The target is a Cro/Cl family transcriptional regulator from Pseudomonadota, and the sequence shown may be one domain of it: MDKLIAYINSLDKQARADFVSRCGTSENYMRKARSTGQQFRCELCVAIERASSGAVTRRDLREDWADVWPELAAQGAQA
The starting binder is a nanobody, numbered, like the target, straight along the chain: DVQLQASGGGSVQAGGSLRLSCVASQNIVREWPMGWYRQVPGSQRERVALIMNRAIQYAGSVEGRFTISRDNAKNSIYLQMNNLKPEDSAVYYCRAVRDSDYWGQGTQVTVSS

A model of the two together, with the target as the first chain:
Amino acid sequence: MDKLIAYINSLDKQARADFVSRCGTSENYMRKARSTGQQFRCELCVAIERASSGAVTRRDLREDWADVWPELAAQGAQA
Amino acid sequence: DVQLQASGGGSVQAGGSLRLSCVASQNIVREWPMGWYRQVPGSQRERVALIMNRAIQYAGSVEGRFTISRDNAKNSIYLQMNNLKPEDSAVYYCRAVRDSDYWGQGTQVTVSS
């Protein structure tokens, strides 16, 4: 979650608005989820990874990523 | 408390190349947003390039000519600038975003026609 917020903070206003629109959510929802510790649904995690072009990954968004996406654990040689 | 040190600026003729370096005092370049910005006196800082994880973005004015890269072992990012134009003359700054914004001291790039 901290990496998602850092990514959002690195974008200018227009790029930020475009990013959250492509994810199908809002900046306020993302910031609230970090502050409350709310976990994103898997579909939103995939959308964030896709919309950020891999800047923020599904591993960054869920602690259980290896259980949810075991194929990512098999690819774990990537840094 | 993250310190960024930029270097590699200088003077070149149009069409020339320069390579900028930015060294971080902590292991921040691997996973956090890093980038290069530039500023001409009297203007706001302009984004040149961003890198985070495997994602890279460039300003349209430099795409195809500039390449951002990183070396995680050296805690460094680089900007290879090819086919330089006088319009690229500016002070170049590196930036890191984690818990706050961290900025390096600028390095001057001057391109003569």
Every structure and every outcome described here is computed, not measured in a laboratory.

### Design 1: M52F and R54H

When introduced into this binder, M52F and R54H together are predicted to impair binding to the target badly. The starting binder stays the best design so far. Both residues sit in CDR2. In the starting binder, M52 rests against target residues K3, Y7, A55 and V56, while R54 forms a salt bridge with the target's E49 and touches G54. With both substitutions, the model no longer settles on a trustworthy placement. One likely factor is that histidine carries much less positive charge than arginine, which would weaken the pairing with E49. The share owed to M52F can't be separated.

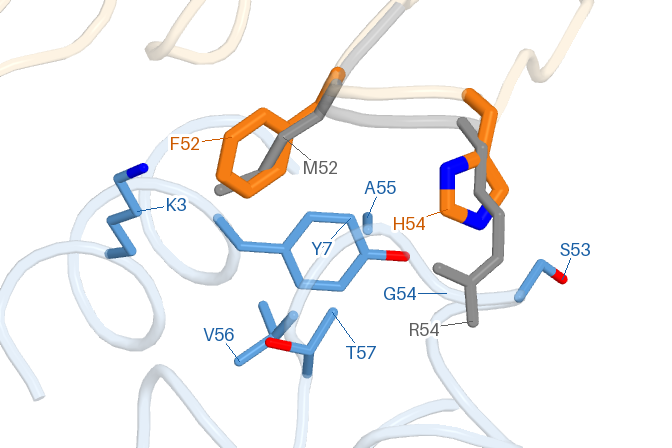
Close-up of M52F and R54H, with the old side chains in gray, the new ones in orange and target residues K3, Y7, S53, G54, A55, V56 and T57 in blue. The close-ups each come from a single predicted structure, whose polar contacts are dashed; some don't hold up in repeat predictions, and the text doesn't count them.

### Design 2: A55V

The binder with A55V is predicted to underperform the best design so far, which is unchanged. The binder's A55, in CDR2, lies against S53 and A55 of the target. Valine is only a little larger and just as nonpolar, yet the predicted pose becomes unreliable. The contacts don't tell us why.

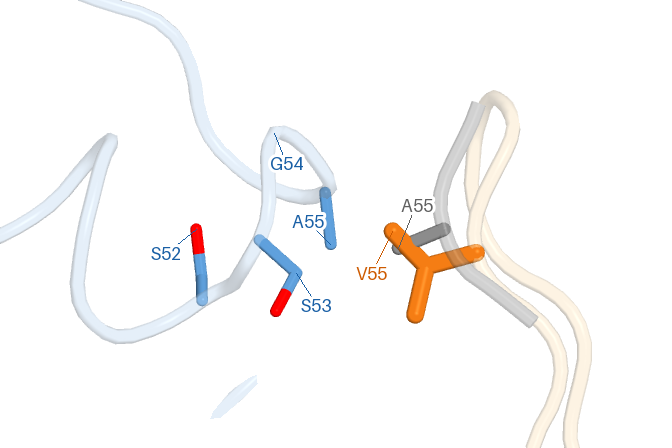
Close-up of A55V with target residues S52, S53, G54 and A55.

### Design 3: A55T and R98F

When you put A55T and R98F into the binder, predicted affinity for the target falls sharply, so nothing is carried forward. We are at the same CDR2 alanine, now with a polar hydroxyl added, plus a CDR3 arginine that makes only glancing contact with the target's A6. Neither new side chain can be placed with confidence. Since the two arrive together, the loss can't be assigned to either, and the contacts offer no explanation.

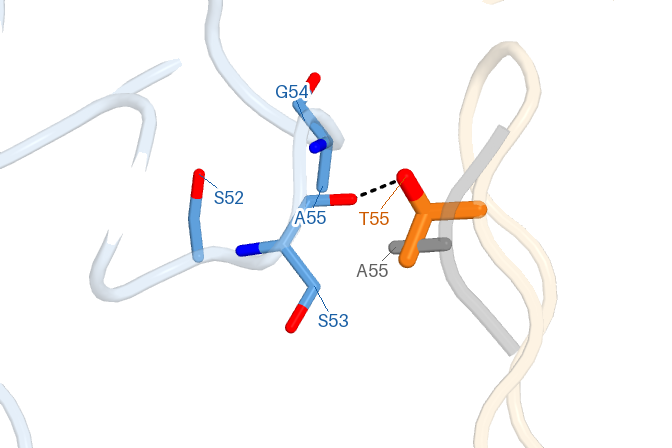
Close-up of A55T with target residues S52, S53, G54 and A55.

### Design 4: E31L and W32G

When introduced into this binder, E31L and W32G are predicted to impair binding to the target severely, and the best design so far stands. These are neighbors in CDR1. E31 makes a salt bridge with the target's K3, and W32 covers D2, K3 and A6. Leucine has no charge to offer K3, and glycine has no side chain at all. Losing both probably strips away much of the grip here, and the model finds no dependable pose.

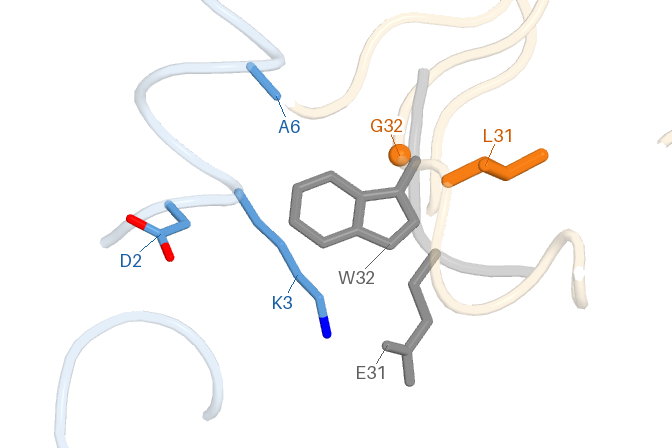
Close-up of W32G and E31L, laid onto the earlier design's pose, with target residues D2, K3 and A6.

### Design 5: L50I and V97L

The binder with L50I and V97L is predicted to underperform the best design so far by a wide margin, and it is set aside. L50, in CDR2, only grazes the target's S10. V97, in CDR3, sits firmly against A6 and S10. Both substitutions swap one greasy side chain for another, so polarity hardly changes, yet confidence in the pose disappears. Shape may matter here, but the contacts don't settle it.

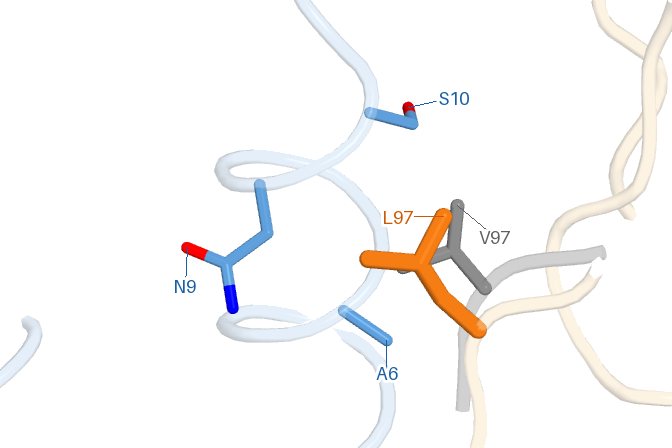
Close-up of V97L with target residues A6, N9 and S10.

### Design 6: R95K

When you put R95K into the binder, predicted affinity for the target falls, and the best design so far is kept. R95 is in CDR3, lightly touching the target's N9 and S10. Lysine keeps the positive charge but loses arginine's larger, flatter head group, and the pose becomes uncertain. It seems that charge alone isn't enough at this position.

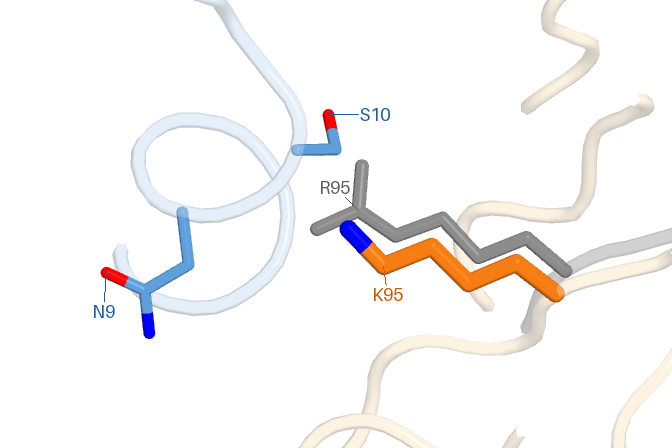
Close-up of R95K with target residues N9 and S10.

### Design 7: E31D and A55W

When introduced into this binder, E31D and A55W together are predicted to improve binding to the target. This becomes the best design so far, and both substitutions are carried forward. In CDR1, D31 keeps the salt bridge with the target's K3. In CDR2, W55 still covers S53 and A55 of the target and now reaches Y7 and L11 as well. R54 gives up its contact with G54 but holds on to E49. The broad aromatic surface of W55 plausibly helps, though the pair is only tested together.

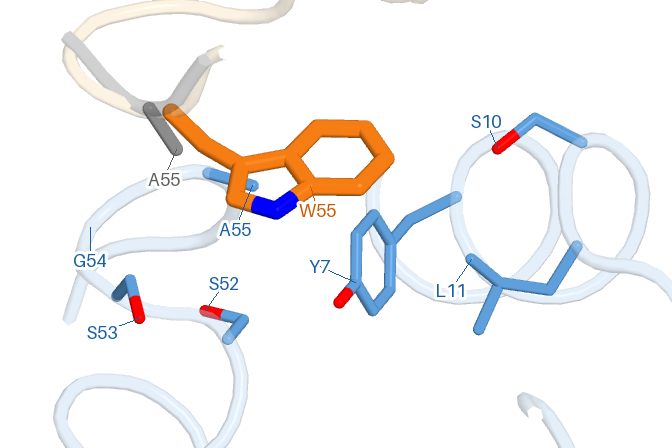
Close-up of A55W with target residues Y7, S10, L11, S52, S53, G54 and A55.

### Design 8: D31E and W55G

The binder with D31E and W55G is predicted to underperform the best design so far by a large margin, so D31 and W55 remain. Glutamate has the same charge as aspartate, and E31 did pair with K3 in the starting binder. Glycine, by contrast, removes the whole side chain that covers Y7, L11, S53 and A55 of the target. That loss is the likelier cause, but the two aren't tested apart, and the pose can't be trusted.

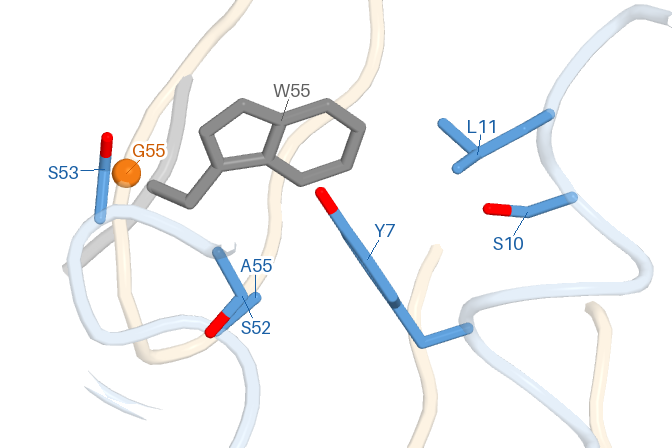
Close-up of W55G, laid onto the earlier design's pose, with target residues Y7, S10, L11, S52, S53 and A55.

### Design 9: R30S and L50D

When you put R30S and L50D into the binder, predicted affinity for the target rises. Both are carried forward in the new best design so far. Oddly, neither new side chain holds a steady contact: position 30, in CDR1, had none before, and D50 loses L50's faint touch on S10. The gains appear elsewhere. The side chain of R47, in the framework, now hydrogen-bonds to the backbone of the target's S10, and R54 is back against G54. The benefit may therefore be indirect, and we can't say which substitution brings it.

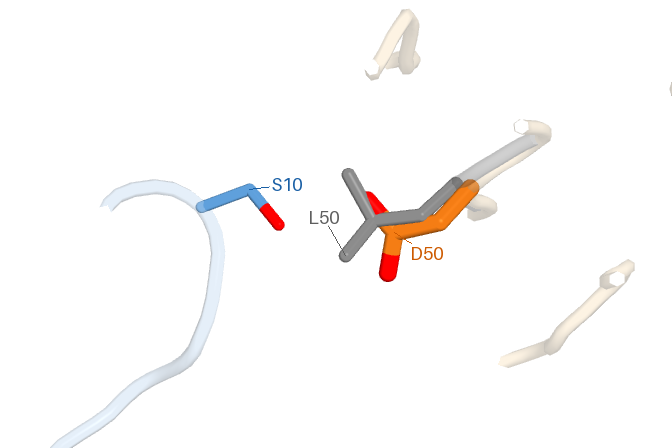
Close-up of L50D with target residue S10.

### Design 10: R98F

When introduced into this binder, R98F is predicted to improve binding to the target, and it joins the best design so far. This time the CDR3 substitution comes alone. R98 only grazed the target's A6; F98 grazes both M1 and A6, and the binder's W32 now leans on M1 too. Swapping a charged side chain for an aromatic one probably suits these two nonpolar target residues.

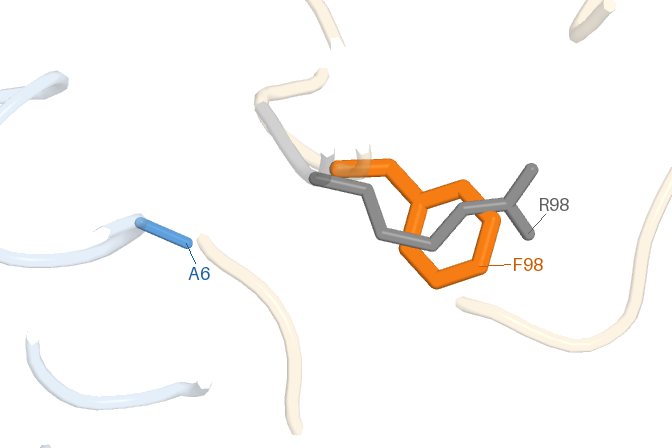
Close-up of R98F with target residue A6.

### Design 11: F98W

The binder with F98W is predicted to underperform the best design so far, so F98 stays. On its own, W98 looks busy: it covers the target's D2, K3 and A6, its backbone hydrogen-bonds to N9, and V97 also gains contact with N9. But W32 loses M1, D2 and K3. The larger ring system apparently takes over ground that W32 already held, so more contact at one position isn't a net gain.

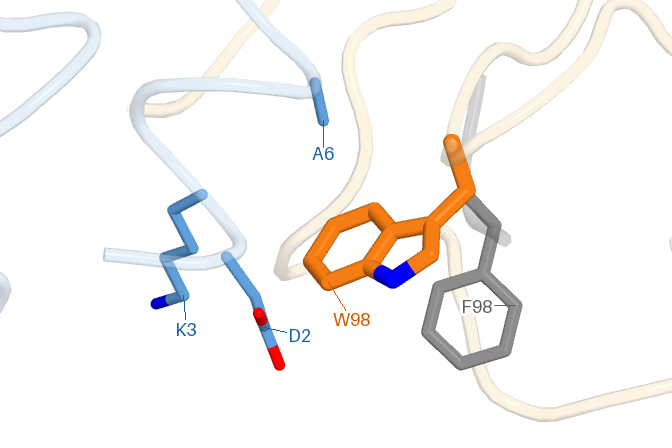
Close-up of F98W with target residues D2, K3 and A6.

### Design 12: N53E and D99P

When you put N53E and D99P into the binder, predicted affinity for the target falls steeply, and neither is kept. N53, in CDR2, uses its side chain to hydrogen-bond to the backbone of the target's A55. D99, in CDR3, rests on M1. Glutamate brings a negative charge where a neutral amide sat, which may disturb that hydrogen bond. No reliable pose emerges, and the pair can't be untangled.

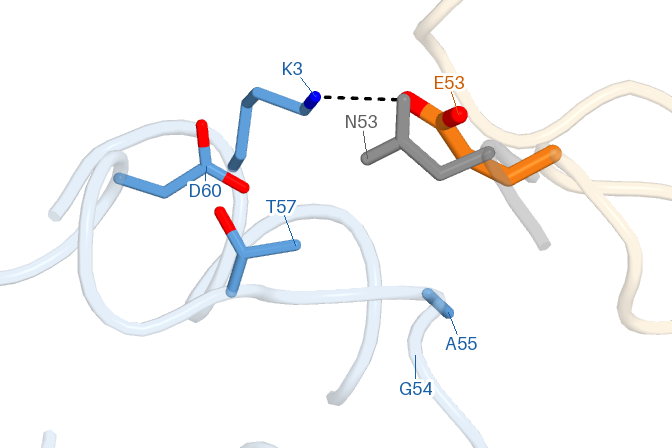
Close-up of N53E with target residues K3, G54, A55, T57 and D60.

### Design 13: P33E and V97I

When introduced into this binder, P33E and V97I are predicted to impair binding to the target heavily, and the best design so far is unchanged. P33 in CDR1 and V97 in CDR3 both press on the target's A6 and S10. Glutamate puts a charge beside nonpolar A6, a poor match that may explain much of the loss. Isoleucine is a far milder change, but its effect is not isolated, and the pose is lost.

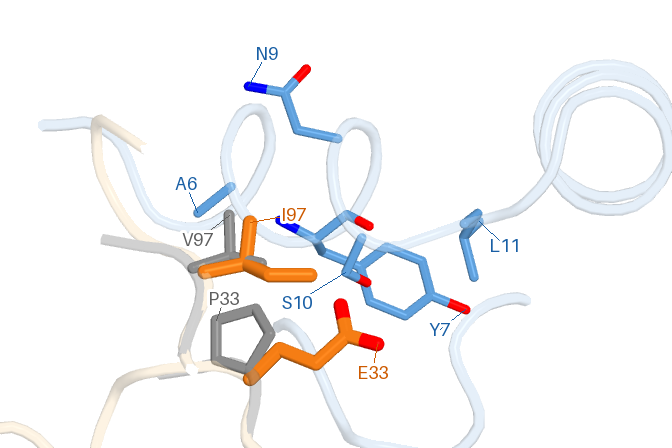
Close-up of P33E and V97I, laid onto the earlier design's pose, with target residues A6, Y7, N9, S10 and L11.

### Design 14: D31S and D99P

The binder with D31S and D99P is predicted to underperform the best design so far by a wide margin, so both aspartates stay. Here we can follow the contacts. S31 still touches the target's K3 and hydrogen-bonds to it, but the salt bridge is gone. P99 leaves M1 for A6, and its backbone hydrogen-bonds to N9. W32 also lets go of M1. Losing the charge pair with K3 is a reasonable suspect, though not a proven one.

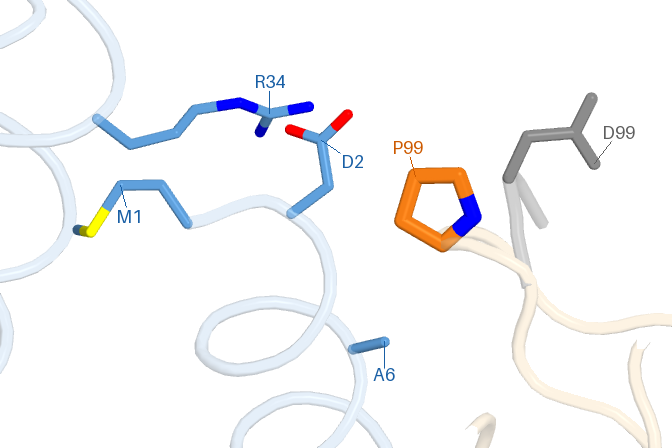
Close-up of D99P with target residues M1, D2, A6 and R34.

### Design 15: R54H and W55A

When you put R54H and W55A into the binder, predicted affinity for the target falls drastically, and R54 and W55 are retained. Together these weaken the charge partner of the target's E49 and cut away the broad aromatic surface over Y7, L11, S53 and A55. Either could plausibly hurt. The model gives no firm pose to help us choose.

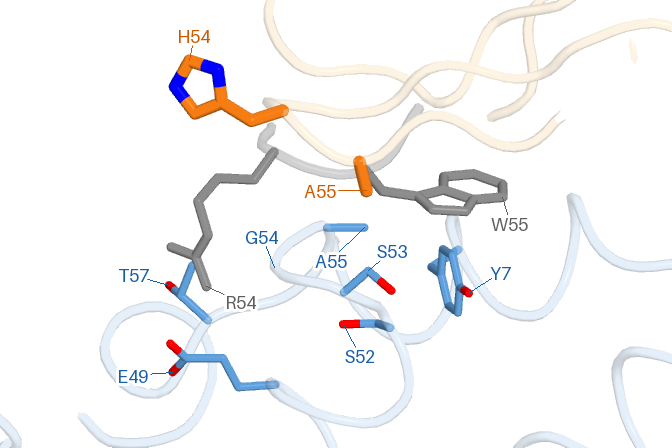
Close-up of W55A and R54H with target residues Y7, E49, S52, S53, G54, A55 and T57.

### Design 16: N53S and R95M

When introduced into this binder, N53S and R95M are predicted to impair binding to the target strongly, and neither is carried forward. N53 and R95 each use a side chain to hydrogen-bond to the target's backbone, at A55 and S10 respectively. Serine is shorter than asparagine, and methionine can't form that kind of hydrogen bond. Losing one or both links may explain the drop, but the pose is too uncertain to confirm it.

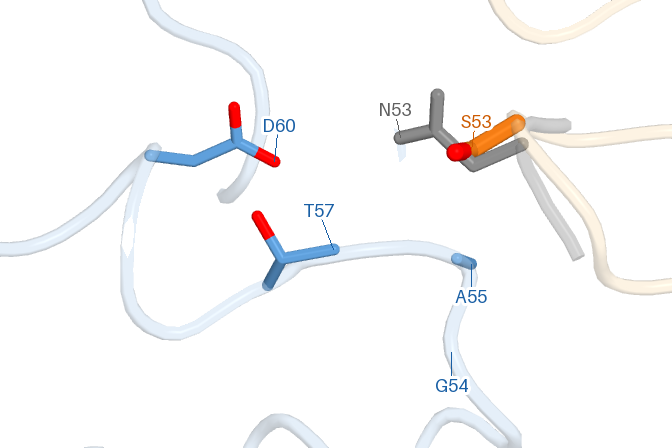
Close-up of N53S, laid onto the earlier design's pose, with target residues G54, A55, T57 and D60.

### The best design overall

The best design overall is the one reached with R98F. It carries R30S, E31D, L50D, A55W and R98F, and is predicted to bind far better than the starting binder: DVQLQASGGGSVQAGGSLRLSCVASQNIVSDWPMGWYRQVPGSQRERVADIMNRWIQYAGSVEGRFTISRDNAKNSIYLQMNNLKPEDSAVYYCRAVFDSDYWGQGTQVTVSS

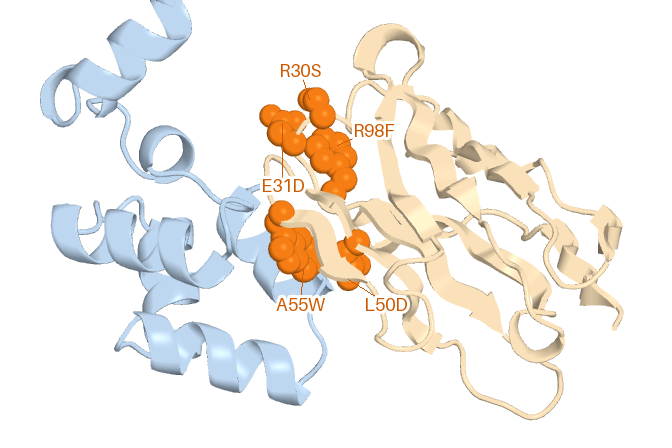
The whole final complex, with the target in pale blue, the binder in pale orange and the side chains that differ from the start as orange spheres.

### What this target wants from a binder

The predictions favor matching charges at two places. Position 31 wants an acid for the target's K3: aspartate and glutamate both make the salt bridge, while leucine and serine appear only in losing pairs. Position 54 wants arginine for E49; histidine loses twice, each time with a partner.

Between them, position 55 favors tryptophan. Valine loses alone, and threonine, glycine and alanine lose in company. At position 98, phenylalanine beats both arginine and tryptophan in single substitutions, so aromatic is good but bigger isn't better. Keep W32 free to cover the target's M1, D2, K3 and A6.

Position 95 favors arginine: lysine loses alone, and methionine loses alongside N53S. Asparagine at 53 is worth keeping for its hydrogen bond. P33 and V97 fit against A6 and S10, M52 against K3, Y7 and A55, and D99 against M1. Their replacements all fail, but only in pairs, so that advice is softer. S30 and D50 help as a pair, for reasons the contacts only hint at.

What to avoid, then, is giving up the charges facing K3 and E49, shrinking the side chain at 55, placing a charge against A6, or crowding W32.